Nanobody mutations at the interface with a FeoA-like domain

A tyrosine on one strand of the target was the most distinctive residue of the site, approached by side chains from both CDR1 and CDR2 of the starting nanobody. The target was a FeoA-like domain-containing protein from Bacillota, of a family associated with ferrous iron transport. All structures and binding outcomes described here were computed predictions, with no affinity measurements behind them.

Target sequence: MKTLKEAKVKETVIVTAVHGSGAIKRRVMDMGITKGVQIYVRKVAPLGDPIEITVRNYELSIRKADAEIIQVETA

Starting nanobody: DVQLVESGGGLVQPGGSLRLSCAASGDTFSIFQMGWYRQAPGKQRELVATILTIGPTKYADSVKGRFTISRDNAKNTVYLQMNSLRPEDTAVYYCNAISYTEDGDEYDYWGQGTLVTVSS

Predicted starting complex, target first:
Amino acid sequence: MKTLKEAKVKETVIVTAVHGSGAIKRRVMDMGITKGVQIYVRKVAPLGDPIEITVRNYELSIRKADAEIIQVETA
Amino acid sequence: DVQLVESGGGLVQPGGSLRLSCAASGDTFSIFQMGWYRQAPGKQRELVATILTIGPTKYADSVKGRFTISRDNAKNTVYLQMNSLRPEDTAVYYCNAISYTEDGDEYDYWGQGTLVTVSS
Repeated sequence: MKTLKEAKVKETVIVTAVHGSGAIKRRVMDMGITKGVQIYVRKVAPLGDPIEITVRNYELSIRKADAEIIQVETA
Repeated sequence: DVQLVESGGGLVQPGGSLRLSCAASGDTFSIFQMGWYRQAPGKQRELVATILTIGPTKYADSVKGRFTISRDNAKNTVYLQMNSLRPEDTAVYYCNAISYTEDGDEYDYWGQGTLVTVSS
């Protein structure tokens, strides 16, 4: 299972599932990260956290821990 | 379901201002984005501005610097402040909301629209 945490800089991925429950899942979903959406990894901070992404033409930052619940496939 | 009610449209002279409002009701807790689209006669509906529940916004290039989208969290209401209005801003303005399901799918909801006319 590949997650957004394992996506590489300049990779485009497609969300296949958002796992977990409760506040963490809501935080991810409130960013507009739903099934079928494309995510472009713009850059990753030096320690691997946060991950800078483009979603729905928004430029967003996501923590490594939240990226772990986002199952993806390479576009 | 989600219901959206727009208000604030009307006739205004070029250079004038209007503020549109859109109140969301129903199952609003899963809404992650709200926004405004417009459709001028004979044209396709186009994005004007959107706002994520978490705060970030985006705008069409044609309205940047003139229009501001904002949200009142307590009222589930989104606003579009339109300044420096031009005749080419004349359109029906539609409120849009997007919600998610527990399964990670999304649904779009639309208001019925409010007419904005910019004319001398």

Residues were numbered sequentially along each chain, not by an antibody scheme. On the target, the tyrosine, Y58, lay beside L60. The site also took in the helical residues K25, R26, M29, D30 and M31 and the loop residues G32, T34, K35, R56 and N57. Each round mutated the working design, meaning the best nanobody up to that point, and was compared with it.

The predicted effect of the first round, Q33M+P56A, was weaker binding. Binder Q33 in CDR1 had both rested against target Y58 and hydrogen-bonded to it, whereas methionine kept only the nonpolar contact. In CDR2, alanine still touched target Y58 but no longer reached L60 as proline had. Either loss could have been responsible, and the starting design was retained.

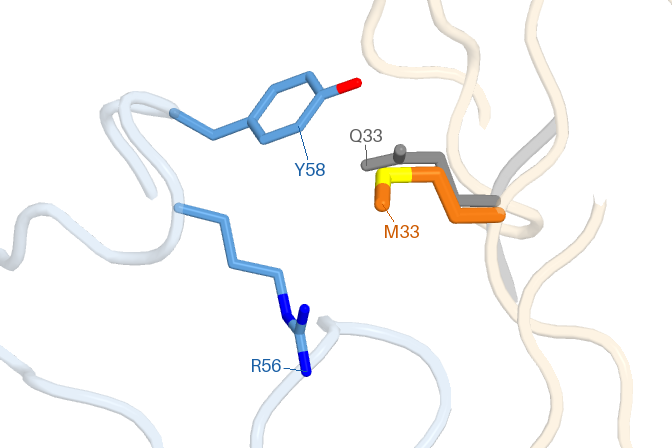
Binder mutation Q33M beside target R56 and Y58, with the old side chain gray, the new one orange and target residues blue. Each close-up shows one of several predicted models, with close polar atoms joined by dashes; the discussion ignores those that don't recur across predictions.

In round 2, F29Y+L52F decreased the predicted affinity. The CDR1 tyrosine leaned more fully on target R26, while the CDR2 phenylalanine met target R56 and Y58 in place of Y58 and L60. Binder I54 gained contact with target Y58, but binder Q33 and T50 lost their hydrogen bonds to it, and binder K58 lost its bond to the target R56 backbone. The larger ring at position 52 may have displaced these polar partners. Neither mutation was kept.

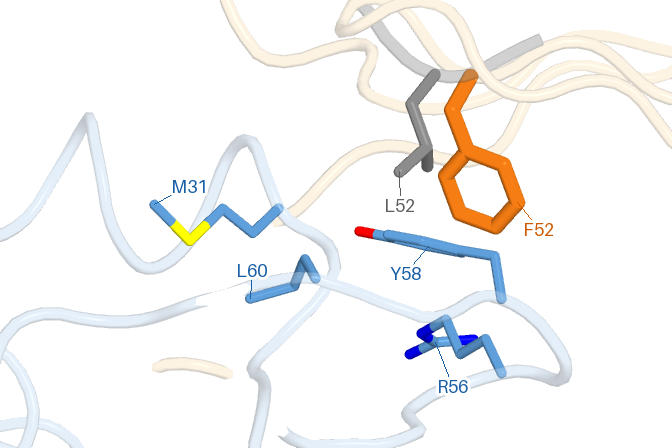
Binder mutation L52F with target M31, R56, Y58 and L60.

With I51D+T101Y installed in round 3, the nanobody was predicted to be a far inferior binder and could not be placed reliably on the target. Binder I51 in CDR2 had only grazed target Y58, as T101 in CDR3 had grazed target M29, so the contacts explained little. Position 51 usually faces into a nanobody's fold, where a charge would be costly.

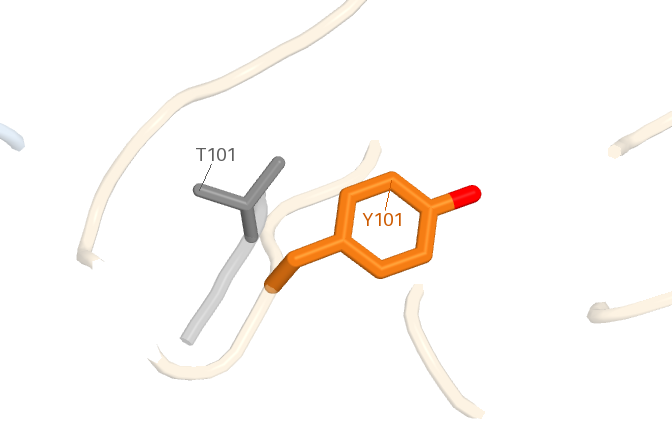
Binder mutation T101Y, with no target residue near enough to be drawn.

Against the working design, the F32Y+T101S variant of round 4 was expected to bind much more weakly, and its position was uncertain. Binder F32 in CDR1 had nestled against target D30, G32 and R56. An added hydroxyl might have crowded that spot, although the removal of a methyl group at binder position 101 was not tested separately.

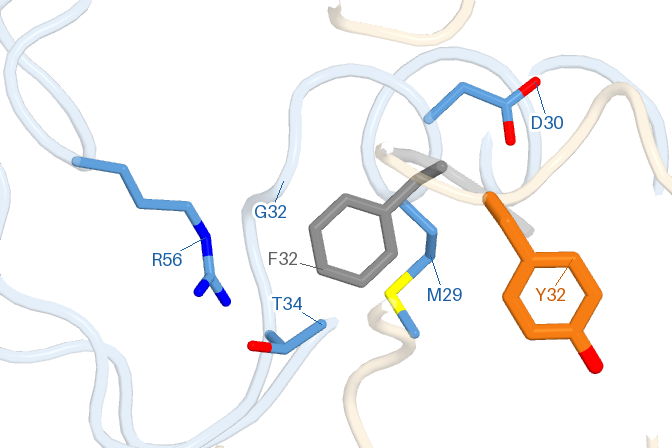
Binder mutation F32Y, laid onto the earlier design's pose, with target M29, D30, G32, T34 and R56.

In round 5, K58N was predicted to strengthen binding. The binder's CDR2 lysine had lain against target Y58 and hydrogen-bonded to the backbone of target R56. Asparagine gave up that bond but stayed against the tyrosine, and binder L52 gained contact with target M31. Removing a positive charge near an arginine, or letting CDR2 settle closer, plausibly outweighed the lost bond. This variant became the working design.

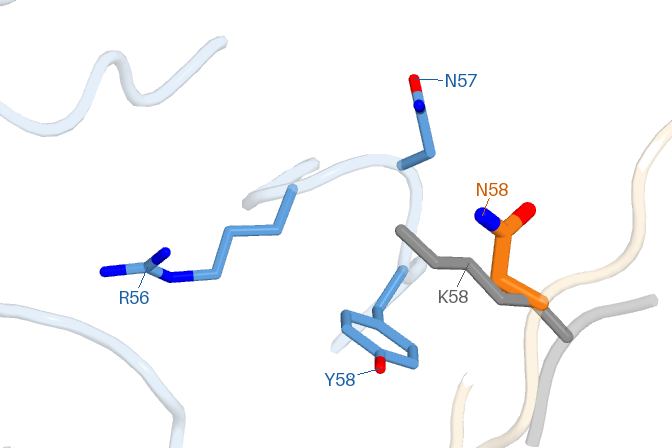
Binder mutation K58N with target R56, N57 and Y58.

Predicted affinity for the round 6 variant, P56A+Y100N, fell sharply, and no dependable complex emerged. Binder Y100 in CDR3 had covered target M29 and D30 while hydrogen-bonding to D30, a double role that the much smaller asparagine could hardly fill. The pair also removed the binder proline that met target Y58 and L60, so the cost could not be assigned to Y100N alone.

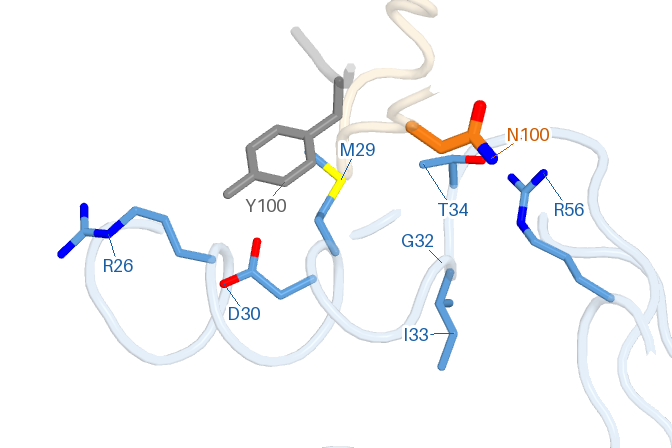
Binder mutation Y100N, laid onto the earlier design's pose, with target R26, M29, D30, G32, I33, T34 and R56.

The expected effect of E102D, in round 7, was that binding became neither stronger nor weaker. This CDR3 residue hydrogen-bonded to target K25 through its own backbone, which probably explained why a shorter side chain was tolerated. Neighbouring binder D103 lost its backbone bond to target K35 without evident cost. The working design stayed as it was.

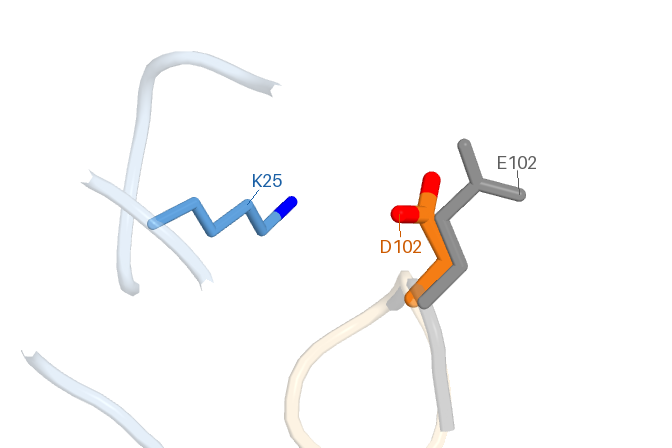
Binder mutation E102D with target K25.

In round 8, F32L+T50P greatly decreased the predicted affinity and left the binding orientation unresolved. Binder F32 had by then been touching target T34 as well as D30, G32 and R56, and leucine lacked its broad, flat face. Proline in CDR2 removed the threonine hydroxyl that bonded to target Y58 and may also have distorted the binder's strand.

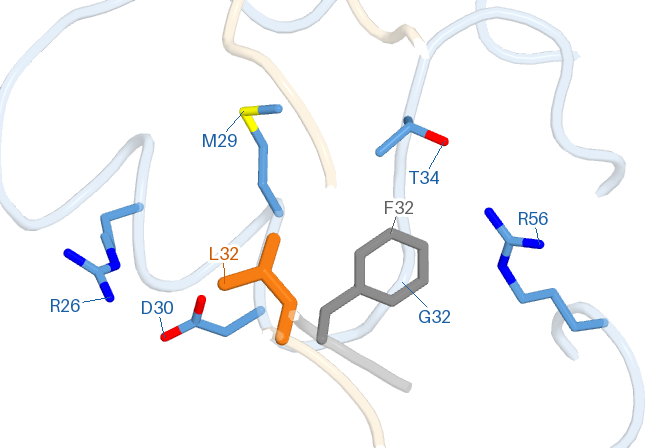
Binder mutation F32L with target R26, M29, D30, G32, T34 and R56.

With Q33P+T53I installed in round 9, the nanobody was modelled as a far poorer binder, without a trustworthy placement. Proline could not supply the hydrogen bond from binder Q33 to target Y58, and it would also have constrained the backbone. Binder T53 in CDR2 had made no lasting target contact, so any effect of isoleucine there was hard to judge.

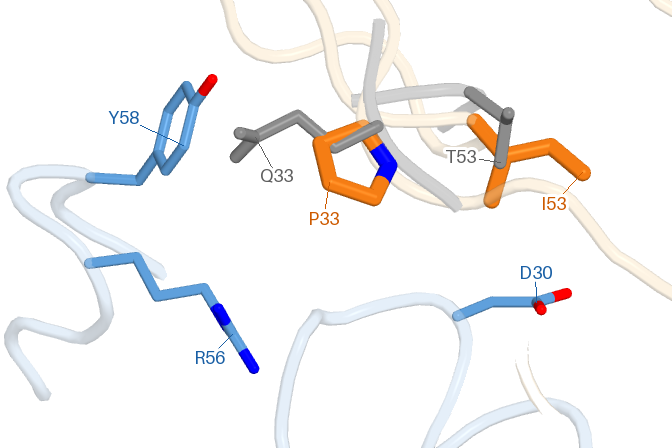
Binder mutations Q33P+T53I with target D30, R56 and Y58.

The F29Y variant of round 10 and the working design were expected to bind about equally. Both rings merely brushed target R26, leaving the hydroxyl little to do, and the mutation was not adopted. This pointed to L52F as the likelier cause of the decline in round 2, although the background now included K58N.

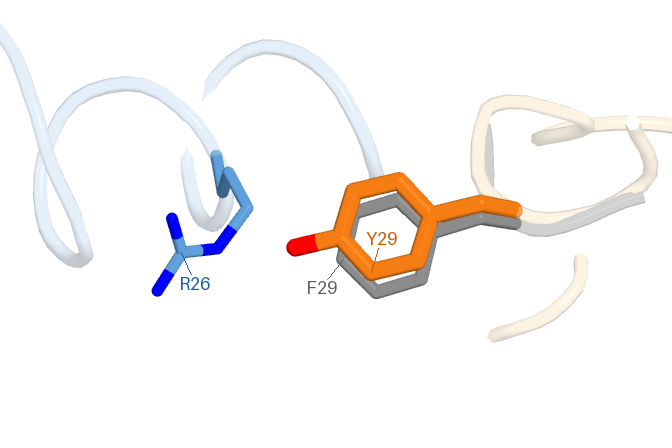
Binder mutation F29Y with target R26.

In round 11, T53S+T57N was predicted to weaken binding greatly. Of these CDR2 residues, serine came to rest against target D30, while asparagine lost the threonine's faint contact with target Y58. Binder I54 gained contact with target R27 and a backbone-to-backbone hydrogen bond with D30. However, binder Q33 left target Y58 altogether, and binder T50 lost its hydrogen bond to it. The loop appeared to have shifted toward the helix at the tyrosine's expense.

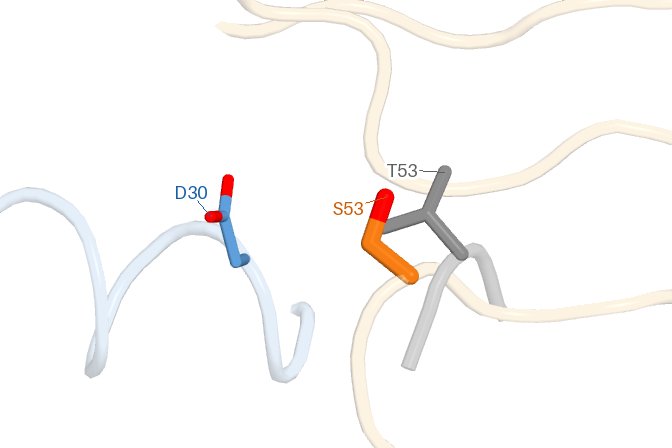
Binder mutation T53S with target D30.

Predicted affinity for the round 12 variant, E106S+D108E, went up. Binder E106 in CDR3 had formed a hydrogen bond with target T34 and a salt bridge with target R56, whereas serine simply sat against T34. Binder position 108 had no persistent target contact before or after. The contacts did not explain the gain, though an exposed salt bridge can return little once its partners have shed their water. Both mutations entered the working design.

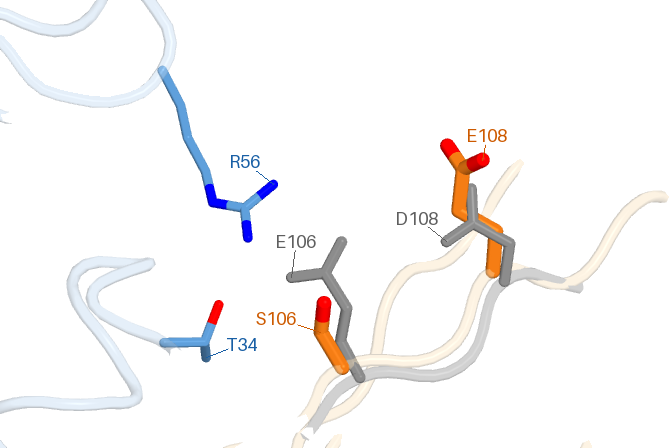
Binder mutations E106S+D108E with target T34 and R56.

In round 13, Q33E+E102D was expected to leave binding about the same. Glutamate, shaped much like glutamine and also able to accept a hydrogen bond, preserved both the bond to target Y58 and the contact with its ring. Binder D102 kept the backbone bond to target K25. A new bond from the binder I51 backbone to target Y58 brought no clear benefit, and the pair was not carried forward.

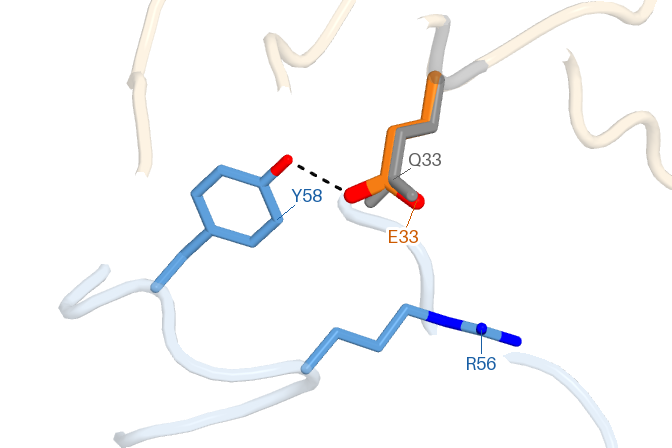
Binder mutation Q33E with target R56 and Y58.

The T50I+I98Y change of round 14 lowered the computed affinity severely, and no convincing bound arrangement was found. Like proline earlier, isoleucine at binder position 50 had no hydroxyl to offer target Y58. Binder I98 in CDR3 had only skimmed target R56, and a bulky tyrosine there may have added crowding.

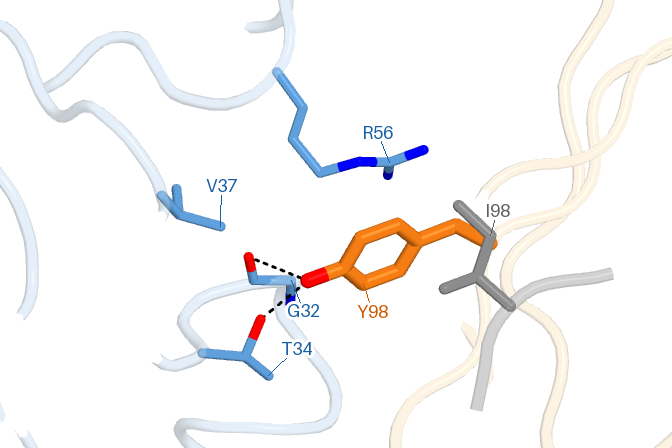
Binder mutation I98Y with target G32, T34, V37 and R56.

With F29S+T101D+E102D installed in round 15, the nanobody was predicted to be a superior binder. Serine loosened the contact that binder F29 had by then made with target R26. Binder D101 remained marginal to target M29, and D102 retained the backbone bond to target K25. No new contact accounted for the gain, although extra negative charge might have suited the nearby target K25 and R26. As E102D had been neutral alone, the other mutations or their combination probably mattered more. All three joined the working design.

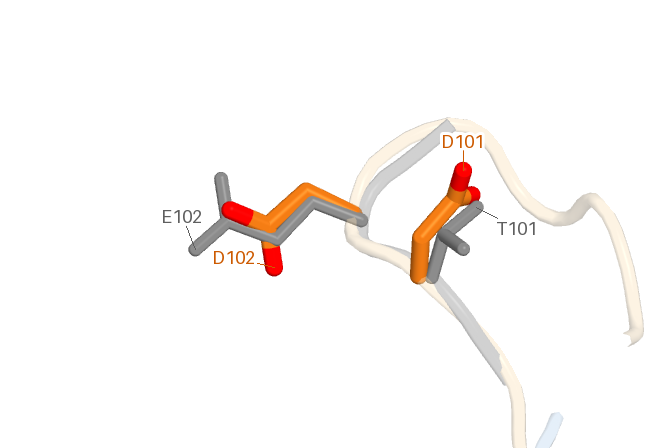
Binder mutations T101D+E102D, with no target residue near enough to be drawn.

Compared with the working design, the I51A variant of round 16 was expected to bind far more weakly. Its own slight contact with target Y58 disappeared, and elsewhere binder F32 lost target T34 and binder I54 lost target M31. These remote losses suggested that the isoleucine supported the binding loops from within, consistent with the result for the pair containing I51D.

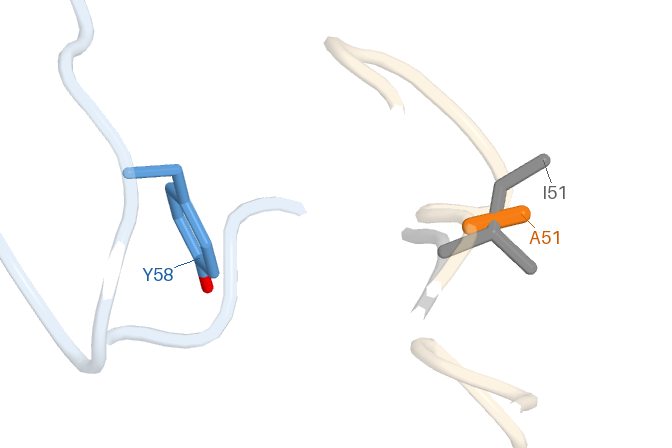
Binder mutation I51A with target Y58.

In round 17, Q33F+S106E was predicted to weaken binding substantially. Phenylalanine lay against target Y58 but could not hydrogen-bond to it. Glutamate restored the bond to target T34 and the salt bridge with target R56, and the binder I51 backbone gained a bond to target Y58, yet these did not compensate. The pair both removed a polar partner of the tyrosine and reversed part of round 12, so either mutation could have contributed. It was discarded.

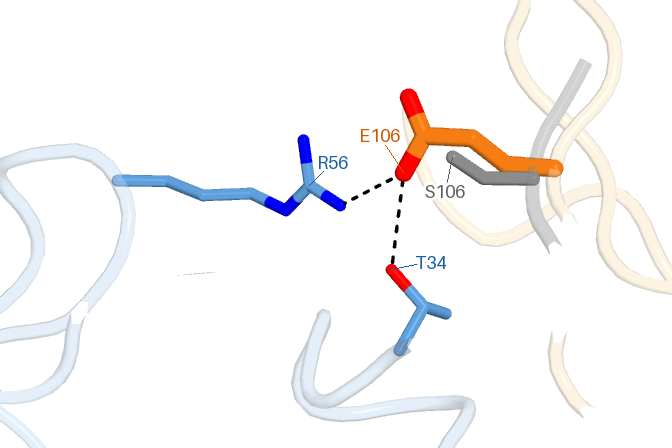
Binder mutation S106E with target T34 and R56.

The best design overall was that of round 15, carrying F29S+K58N+T101D+E102D+E106S+D108E. It was predicted to bind far better than the starting nanobody, with a confidently modelled interface.

Final nanobody: DVQLVESGGGLVQPGGSLRLSCAASGDTSSIFQMGWYRQAPGKQRELVATILTIGPTNYADSVKGRFTISRDNAKNTVYLQMNSLRPEDTAVYYCNAISYDDDGDSYEYWGQGTLVTVSS

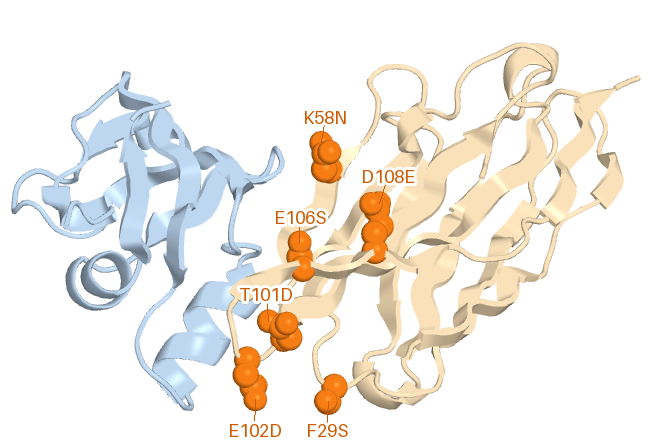
The final complex, with the target pale blue, the binder pale orange and side chains differing from the start as orange spheres.

The predictions favored a binder that gave target Y58 both polar partners and nonpolar cover. Glutamine or glutamate at binder position 33 and threonine at 50 supplied the hydrogen bonds, while L52, P56 and the short, neutral N58 surrounded the ring. Binder L52, I54 and P56 together covered target M31 and L60. Binder F32 lay across target D30, G32, T34 and R56, and binder Y100 covered target M29 while hydrogen-bonding to R26 and D30. An acidic CDR3 met the target's lysines, through backbone bonds from D102 to K25 and from D103 and G104 to K35, and through a salt bridge from D105 to K35. A small serine at binder position 106 sufficed beside target T34.

The predictions disfavored variants that removed the hydrogen-bonding side chains at binder positions 33 or 50, replaced F32 or Y100, enlarged L52, shortened P56, or altered both T53 and T57. Most of that evidence came from paired mutations, and only the need for a bulky residue such as isoleucine at position 51 rested on a single substitution. Binder positions 29 and 102 tolerated change, and polar bonds to target R56 appeared dispensable.